# Designing a minibinder for a phage gp6-like head-tail connector protein

The target is a phage gp6-like head-tail connector protein from Alphaproteobacteria, a member of a family that helps join a phage's head to its tail. Its binding site is mostly helical, with a few loop residues, and mixes nonpolar patches with polar and charged groups.

Target sequence: MIVPIVSLQQAKDHLCVDFDDDDDLIALYIAAAETGLLQYCRIDAVPSGAEAVFQAAALLVVGDLYGYRETVQTGGTSTPIALTPNVLWLVGPHRMLRV

Starting minibinder, 93 residues: SMRRAERLLARLGGSPEAQREVTRAMEEYRAEVQRMSVIIAAGGGGLSPEQFEAYRAQSRRKDRAHRRLVRALRRRFPDISHAAIIAIAMALQ

The two are predicted to dock like this:
């Protein structure tokens, strides 16, 4: 079960968005960020004690996706998740080696 | 790298003024991304509440610089593709 990393309101506060028009879009970006981070790390849930780093990484991903929102019109297709070097730096120590 | 972003920008052509304006925005964005890296490295695999606050503040600065870069690209190159904007920004990361 995927534990929510970032709430909609946390993301909106981070993005400085005080209107509701983009709520569904932001929620999509949160889900994409959380899934992408957990998949990259090969884990099912955020490790205990790593909540802050995973929240930080998720907010970076959401911020980038939201910054491109008018550039990327992909509501009907998967939005590519760009795991940038800073994101990988944050969560990389928690990446499980494949066995 | 900044060099890859500059090569991508050069392929767009345009006036020297357009090239200079976007280059300036690219430099600003890259600087904010690098400041993010400093904060992340200082955390050593974790973020204390104080480090998280510094991180949040820097992330907002980076996002503002990102928006300025995207706006400059769209204003100076109105026909620029979405893929080209993403490629330039990703090269600066």
């Amino acid at each position: 079960m995927i534990v929510p990393i970032v709430s909609l309101q946390q993301a909106k506060d981070h993005l400085c968005v005080d209107f509701d028009d983009d709520d569904d879009l932001i929620a999509l970006y949160i889900a994409a960020a959380e899934t992408g981070l957990l998949q990259y790390c090969r884990i099912d849930a955020v490790p205990s004690g790593a909540e802050a780093v995973f929240q930080a990484a998720a907010l970076l991903v959401v911020g980038d996706l939201y910054g491109y929102r008018e550039t990327v019109q992909t509501g009907g297709t998967s939005t590519p998740i760009a795991l940038t070097p800073n994101v990988l730096w944050l969560v990389g120590p928690h990446r499980m080696l494949r066995v | 790298s900044m060099r890859r972003a500059e090569r991508l920008l050069a392929r767009l052509g345009g006036s020297p003024e357009a090239q200079r304006e976007v280059t300036r925005a690219m430099e600003e964005y890259r600087a904010e991304v690098q400041r993010m890296s400093v904060i992340i490295a200082a955390g050593g695999g974790g973020l204390s509440p104080e480090q998280f606050e510094a991180y949040r503040a820097q992330s907002r600065r980076k996002d503002r610089a990102h928006r300025r870069l995207v706006r400059a690209l769209r204003r100076r190159f109105p026909d620029i593709s979405h893929a080209a904007i993403i490629a330039i920004a990703m090269a600066l990361q």

Three binder helices cover the site. Helix 2 lies against target Leu60, Asn86, Trp89 and Leu90. Helix 3 runs from target Ala56 past His14 and Asp64 to Tyr68 and Thr71, and helix 4 meets target Tyr68, Thr71 and Thr84.

Each step applies one or more edits to the current lead, the best binder so far, and compares the result with it. All structures here are predictions, and every statement about binding is computed from them, not measured.

Step 1. V33N and F52L together are predicted to destabilize the complex severely. In the starting design, binder Val33 on helix 2 makes a backbone hydrogen bond to target Asn86, and binder Phe52 on helix 3 rests on target Ala56. Leucine may cover that small alanine less well than a broad ring does, but the variant cannot be placed reliably on the target, so its new contacts are unknown.

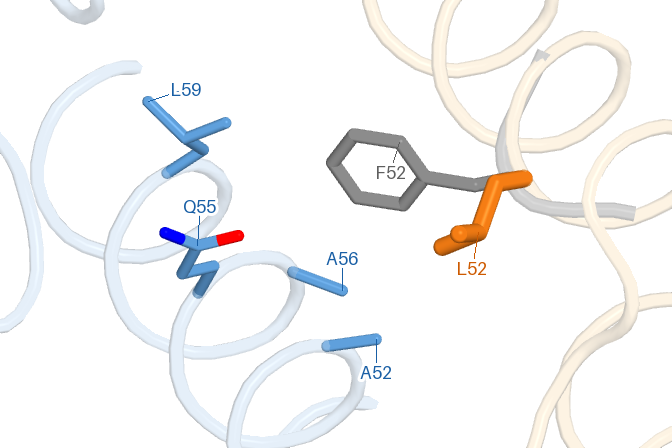
F52L near target Ala52, Gln55, Ala56 and Leu59, with the old side chain in gray, the new one in orange and target residues in blue. The close-ups each come from a single predicted structure, whose polar contacts are dashed; the text follows the consensus of the predictions, so the two can differ.

Step 2. With R56S, S59E and I86V, the modelled interface deteriorates sharply. On binder helix 3, Arg56 only grazes target His14 while Ser59 hydrogen-bonds to it; on helix 4, Ile86 sits against target Tyr68. Glutamate may be too long to keep the bond, and valine offers the ring less surface. No dependable arrangement emerges to tell these possibilities apart.

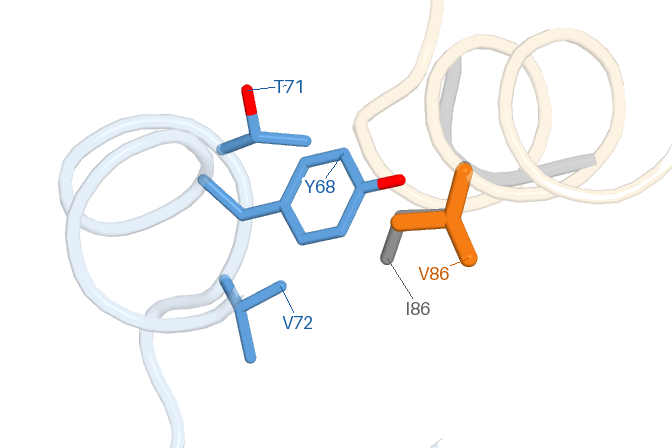
I86V beside target Tyr68, Thr71 and Val72.

Step 3. The variant carrying D63G, R74E and A89S greatly underperforms in silico. Binder Asp63, Arg74 and Ala89 originally touch target Gly63, Thr71 and Tyr68, respectively. Removing Asp63 takes a negative charge away from target Asp64, which could ease repulsion, but glycine also tends to loosen a helix. The other edits reverse a charge and make a nonpolar contact polar, so any of the three could be responsible.

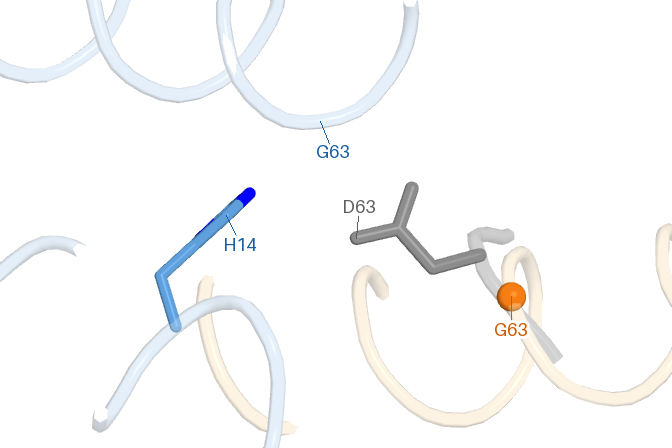
D63G with target His14 and Gly63.

Step 4. I40M, R60Y and M90D give a binder predicted to bind far more weakly. Binder Ile40, on helix 2, nestles among target Asn86, Trp89 and Leu90, while binder Arg60 brushes target Asp13, His14 and Cys16. On binder helix 4, Met90 leans on target Thr84. Swapping that long nonpolar chain for a short acid is a plausible cost, though the variant's placement is too uncertain to show it.

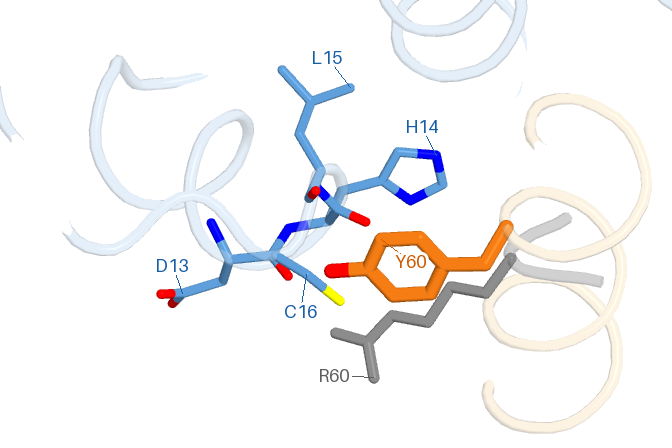
R60Y next to target Asp13, His14, Leu15 and Cys16.

Step 5. The edits are S59Q, K62R and M90L, and the modelled interaction gets much weaker. Binder Lys62, on helix 3, forms a salt bridge with target Asp64, and the other two positions meet target His14 and Thr84. Each replacement keeps its chemical class (polar, positive or nonpolar), which suggests that length or shape matters at one or more of these positions.

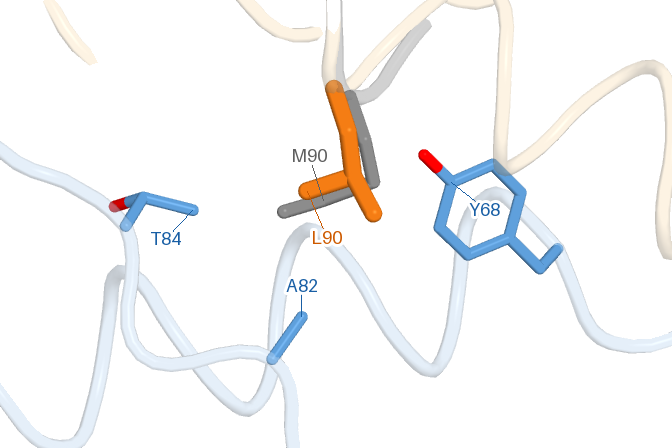
M90L among target Tyr68, Ala82 and Thr84.

Step 6. Combining I40M, G45I and F52M is predicted to destabilize the complex greatly. Binder Gly45 lies in the loop between helices 2 and 3, just within reach of target Val53. Isoleucine could restrict that turn, while flexible methionines may fit less snugly than the isoleucine against target Trp89 and the ring against target Ala56. The prediction offers no trustworthy new contacts to check.

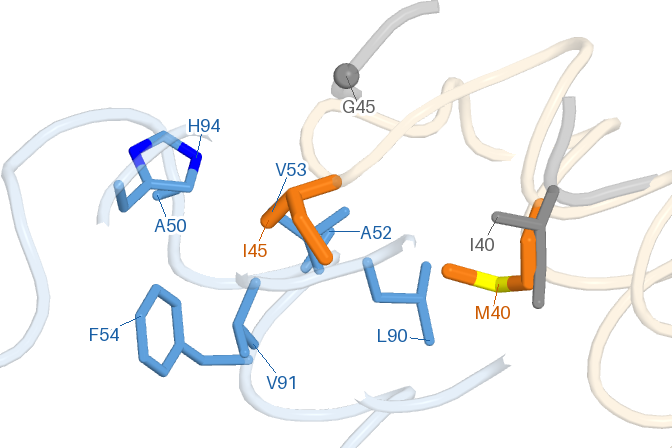
I40M and G45I with target residues including Ala52, Val53, Leu90 and Val91.

Step 7. After V33L, I40L and D63L, the design underperforms in silico by a wide margin. Leucine has the same size as binder Ile40 but branches differently, which may matter against target Trp89 and Leu90. As in step 3, removing the like charge near target Asp64 fails to rescue a group of edits, although its own effect stays hidden.

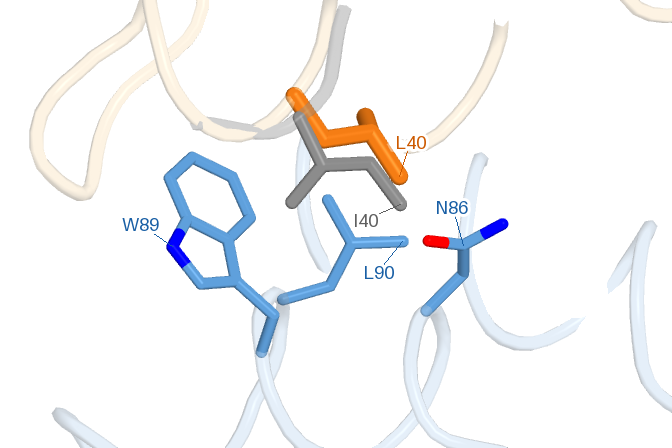
I40L against target Asn86, Trp89 and Leu90.

Step 8. I40Y, G46Y and R74N make the modelled interaction far weaker. Binder Gly46, another loop residue, has only a glancing contact with target Val53, and asparagine at binder position 74 may fall short of target Thr71. Tyrosine could also crowd the space that binder Ile40 fills. Every variant replacing Ile40 has fared badly, but always with other edits present.

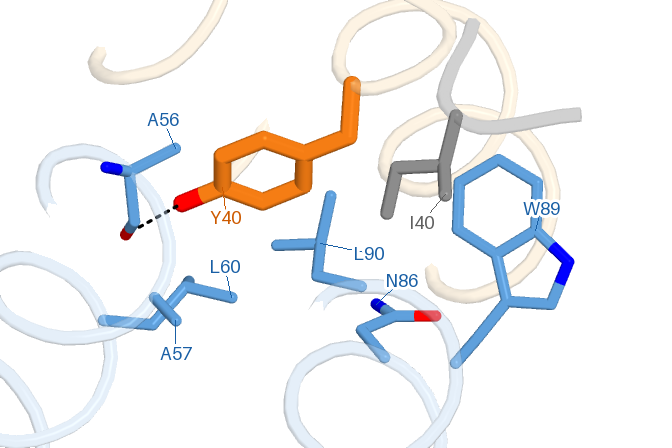
I40Y with target Ala56, Leu60, Asn86, Trp89 and Leu90.

Step 9. S59D alone is predicted to make the design bind much more weakly. The hydroxyl of binder Ser59 hydrogen-bonds to target His14, and with aspartate there the binder finds no convincing position on the target. Glutamate and glutamine appear here in steps 2 and 5, and all three results fit a need for a small, neutral hydrogen-bonding group.

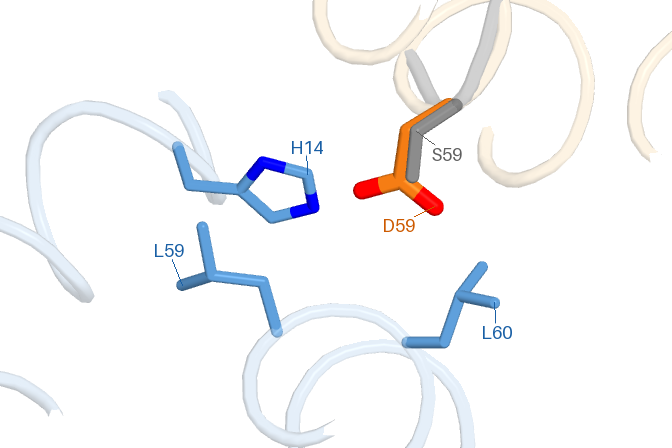
S59D near target His14, Leu59 and Leu60.

Step 10. With the single edit S37R, the modelled interface deteriorates badly. Binder Ser37, on helix 2, hydrogen-bonds to target Asn86. Arginine can also donate hydrogen bonds, but from the end of a long chain, and it probably cannot fit where the two helices come this close. The starting design remains the current lead.

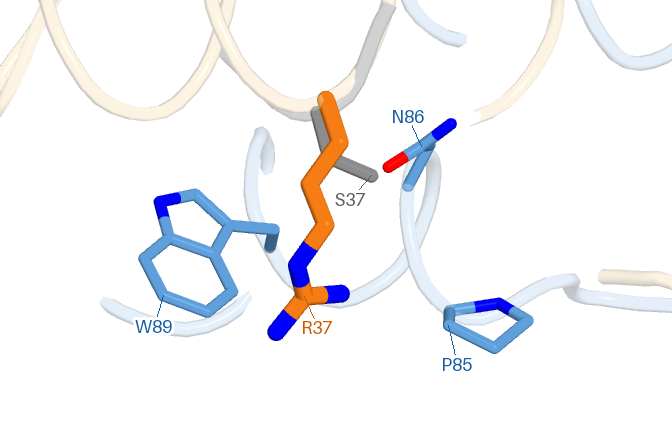
S37R beside target Pro85, Asn86 and Trp89.

Step 11. M36L, R56L and R60K yield a design predicted to bind far more tightly. Binder Leu36 keeps the contact that methionine makes with target Leu60. Where the two arginines only skim the target, binder Leu56 now presses on target His14, and binder Lys60 on target His14 and Cys16. The unedited binder Arg67 also gains a hydrogen bond to the backbone of target Leu15. Less bulky side chains may let helix 3 settle against this patch, though no single edit can take the credit. All three carry forward in the current lead.

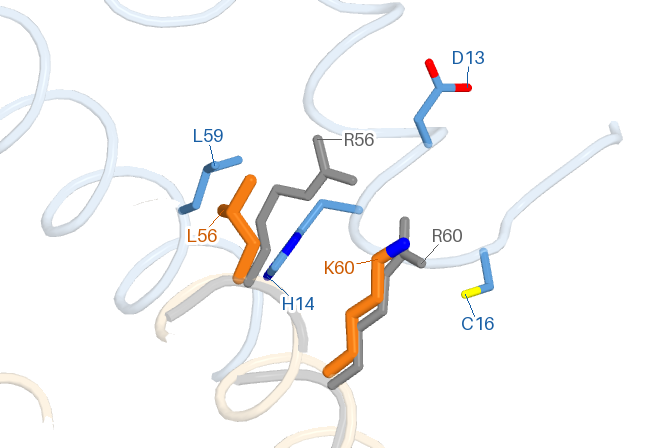
R60K and R56L with target Asp13, His14, Cys16 and Leu59.

Step 12. M90N is predicted to destabilize the complex severely. In the current lead, binder Met90 spans target Ala82 and Thr84; with asparagine, no reliable complex is modelled. Together with the aspartate and leucine variants of steps 4 and 5, this suggests that the target loop favors both the reach and the nonpolar character of methionine.

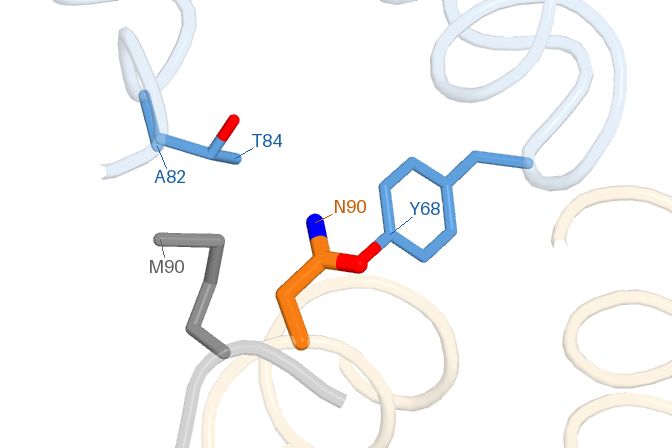
M90N near target Tyr68, Ala82 and Thr84.

Step 13. S37T, A41V and K62I leave the modelled interaction much weaker. The original binder residues supply the hydrogen bond to target Asn86, a contact with target Trp89 and the salt bridge to target Asp64. Isoleucine cannot form that bridge. All three replacements also branch close to the backbone, a shape that helices tend to disfavor, so the cause may be shared.

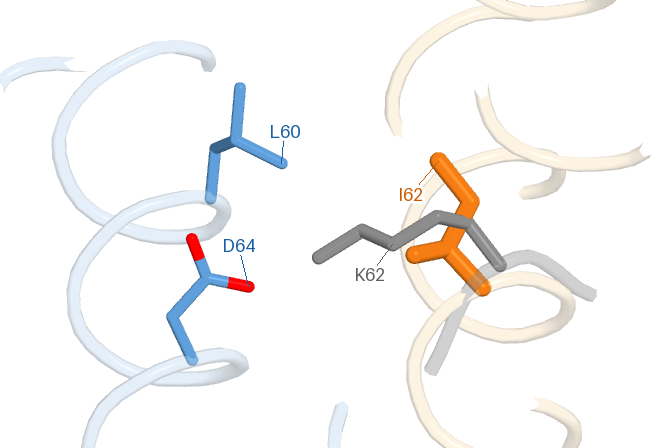
K62I alongside target Leu60 and Asp64.

Step 14. On its own, F52I heavily underperforms in silico. Binder Phe52 lies across target Ala52 and Ala56 in the current lead, whereas the isoleucine variant has no well-defined binding position. Alanines leave a shallow surface that a flat ring probably covers better than an aliphatic chain, consistent with leucine and methionine in steps 1 and 6.

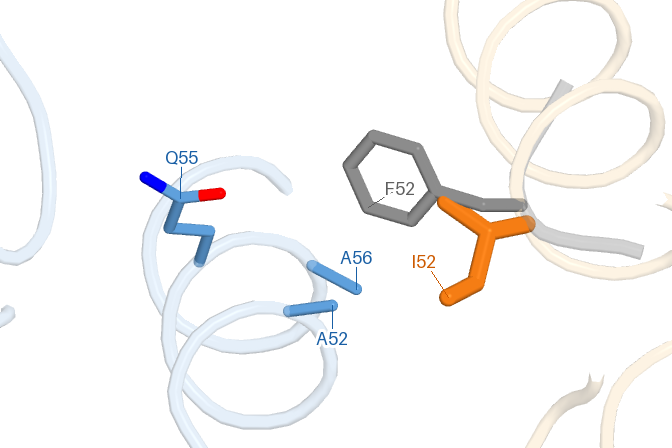
F52I facing target Ala52, Gln55 and Ala56.

Step 15. With Y55F, the modelled interface improves. Binder Tyr55, on helix 3, hydrogen-bonds to the backbone of target Ala56 and touches target Ala56 and Leu90. Phenylalanine gives up the bond, keeps both packing contacts and adds target Leu60, while binder Phe52 gains target Gln55. In these nonpolar surroundings, a better-seated ring seems worth more than the hydroxyl's bond. The edit joins the current lead.

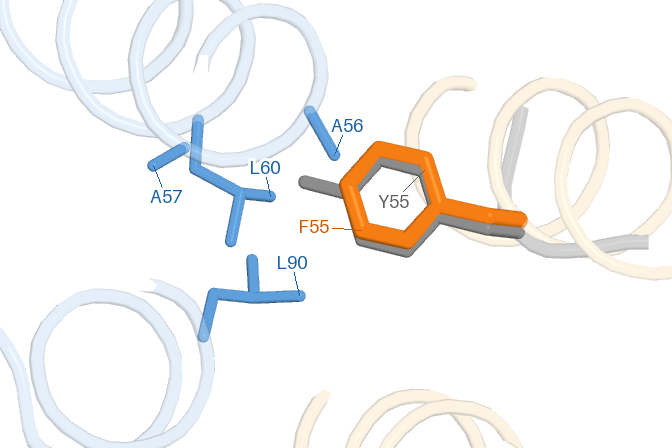
Y55F among target Ala56, Ala57, Leu60 and Leu90.

Step 16. The pair A41R and R74H outperforms the current lead in silico. Binder Arg41 lies against target Trp89 as alanine does, and its long, positively charged chain may suit the aromatic ring. Binder His74 sits against target Thr71, which arginine only grazes by this stage. Binder Phe55 loses its contact with target Leu90, apparently an affordable cost. Both edits are kept, with their separate contributions unknown.

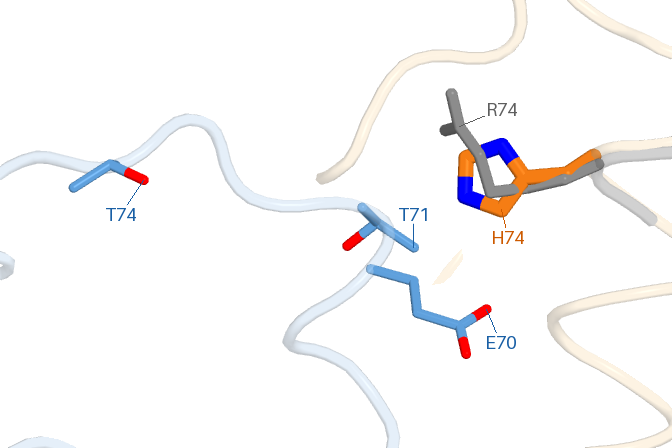
R74H next to target Glu70, Thr71 and Thr74.

Step 17. K62Y is predicted to bind far more weakly than the current lead. Binder Lys62 pairs with target Asp64, and the bulky, neutral tyrosine leaves the docking unresolved. Loss of the salt bridge is the likely reason. Arginine keeps the charge in step 5 and that variant still fares badly, so either lysine's shape matters too or the accompanying edits are to blame.

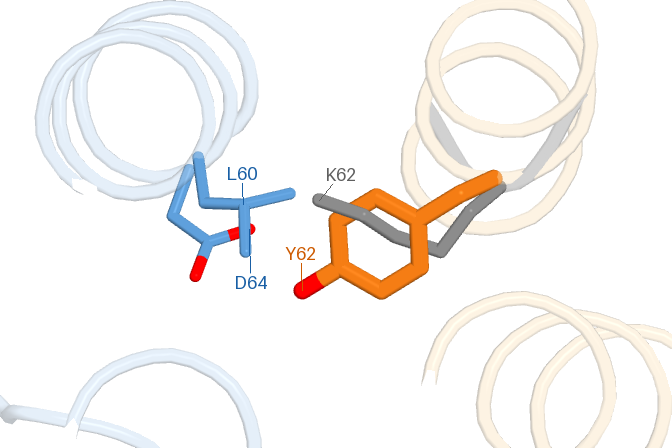
K62Y with target Leu60 and Asp64.

The best design overall comes from step 16. It carries M36L, A41R, Y55F, R56L, R60K and R74H, has a confidently modelled interface and is predicted to bind far more tightly than the start.

Final sequence: SMRRAERLLARLGGSPEAQREVTRAMEEYRAEVQRLSVIIRAGGGGLSPEQFEAFLAQSKRKDRAHRRLVRALHRRFPDISHAAIIAIAMALQ

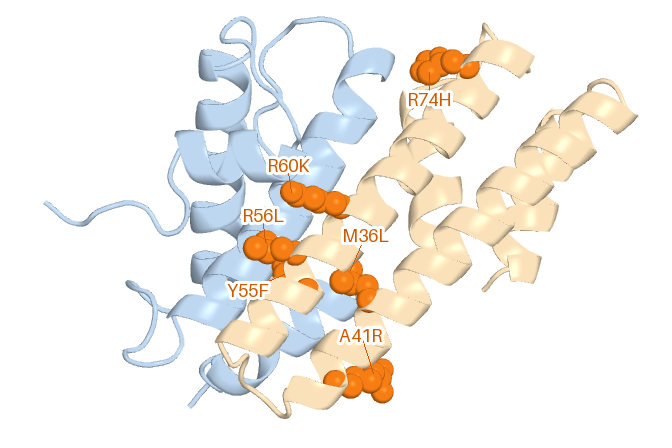
The whole final complex, with the target in pale blue, the binder in pale orange and side chains that differ from the start as orange spheres.

For this target, the predictions favor well-fitted nonpolar side chains around a few specific polar contacts. The clearest nonpolar preferences in the binder are Phe52 over target Ala52 and Ala56, Phe55 against target Ala56 and Leu60, and Met90 reaching target Ala82 and Thr84. Binder Ile40 beside target Trp89 and Leu90 also looks worth keeping, though it is never edited alone. The favored polar contacts are small serines at binder positions 37 and 59, for target Asn86 and His14, and binder Lys62 for target Asp64.

Binder Leu36, Leu56 and Lys60 are favored as a group, with Lys60 still against target His14 and Cys16 in the final model. Binder Arg41 and His74 are favored as a pair, facing target Trp89 and Thr71. Binder His66, Val70, Ile85, Ile86 and Ala89 surround target Tyr68, but their individual needs remain untested. The predictions argue against larger or charged replacements for the two serines, an aliphatic chain at binder position 52, a short polar one at 90, and loss of the lysine at 62.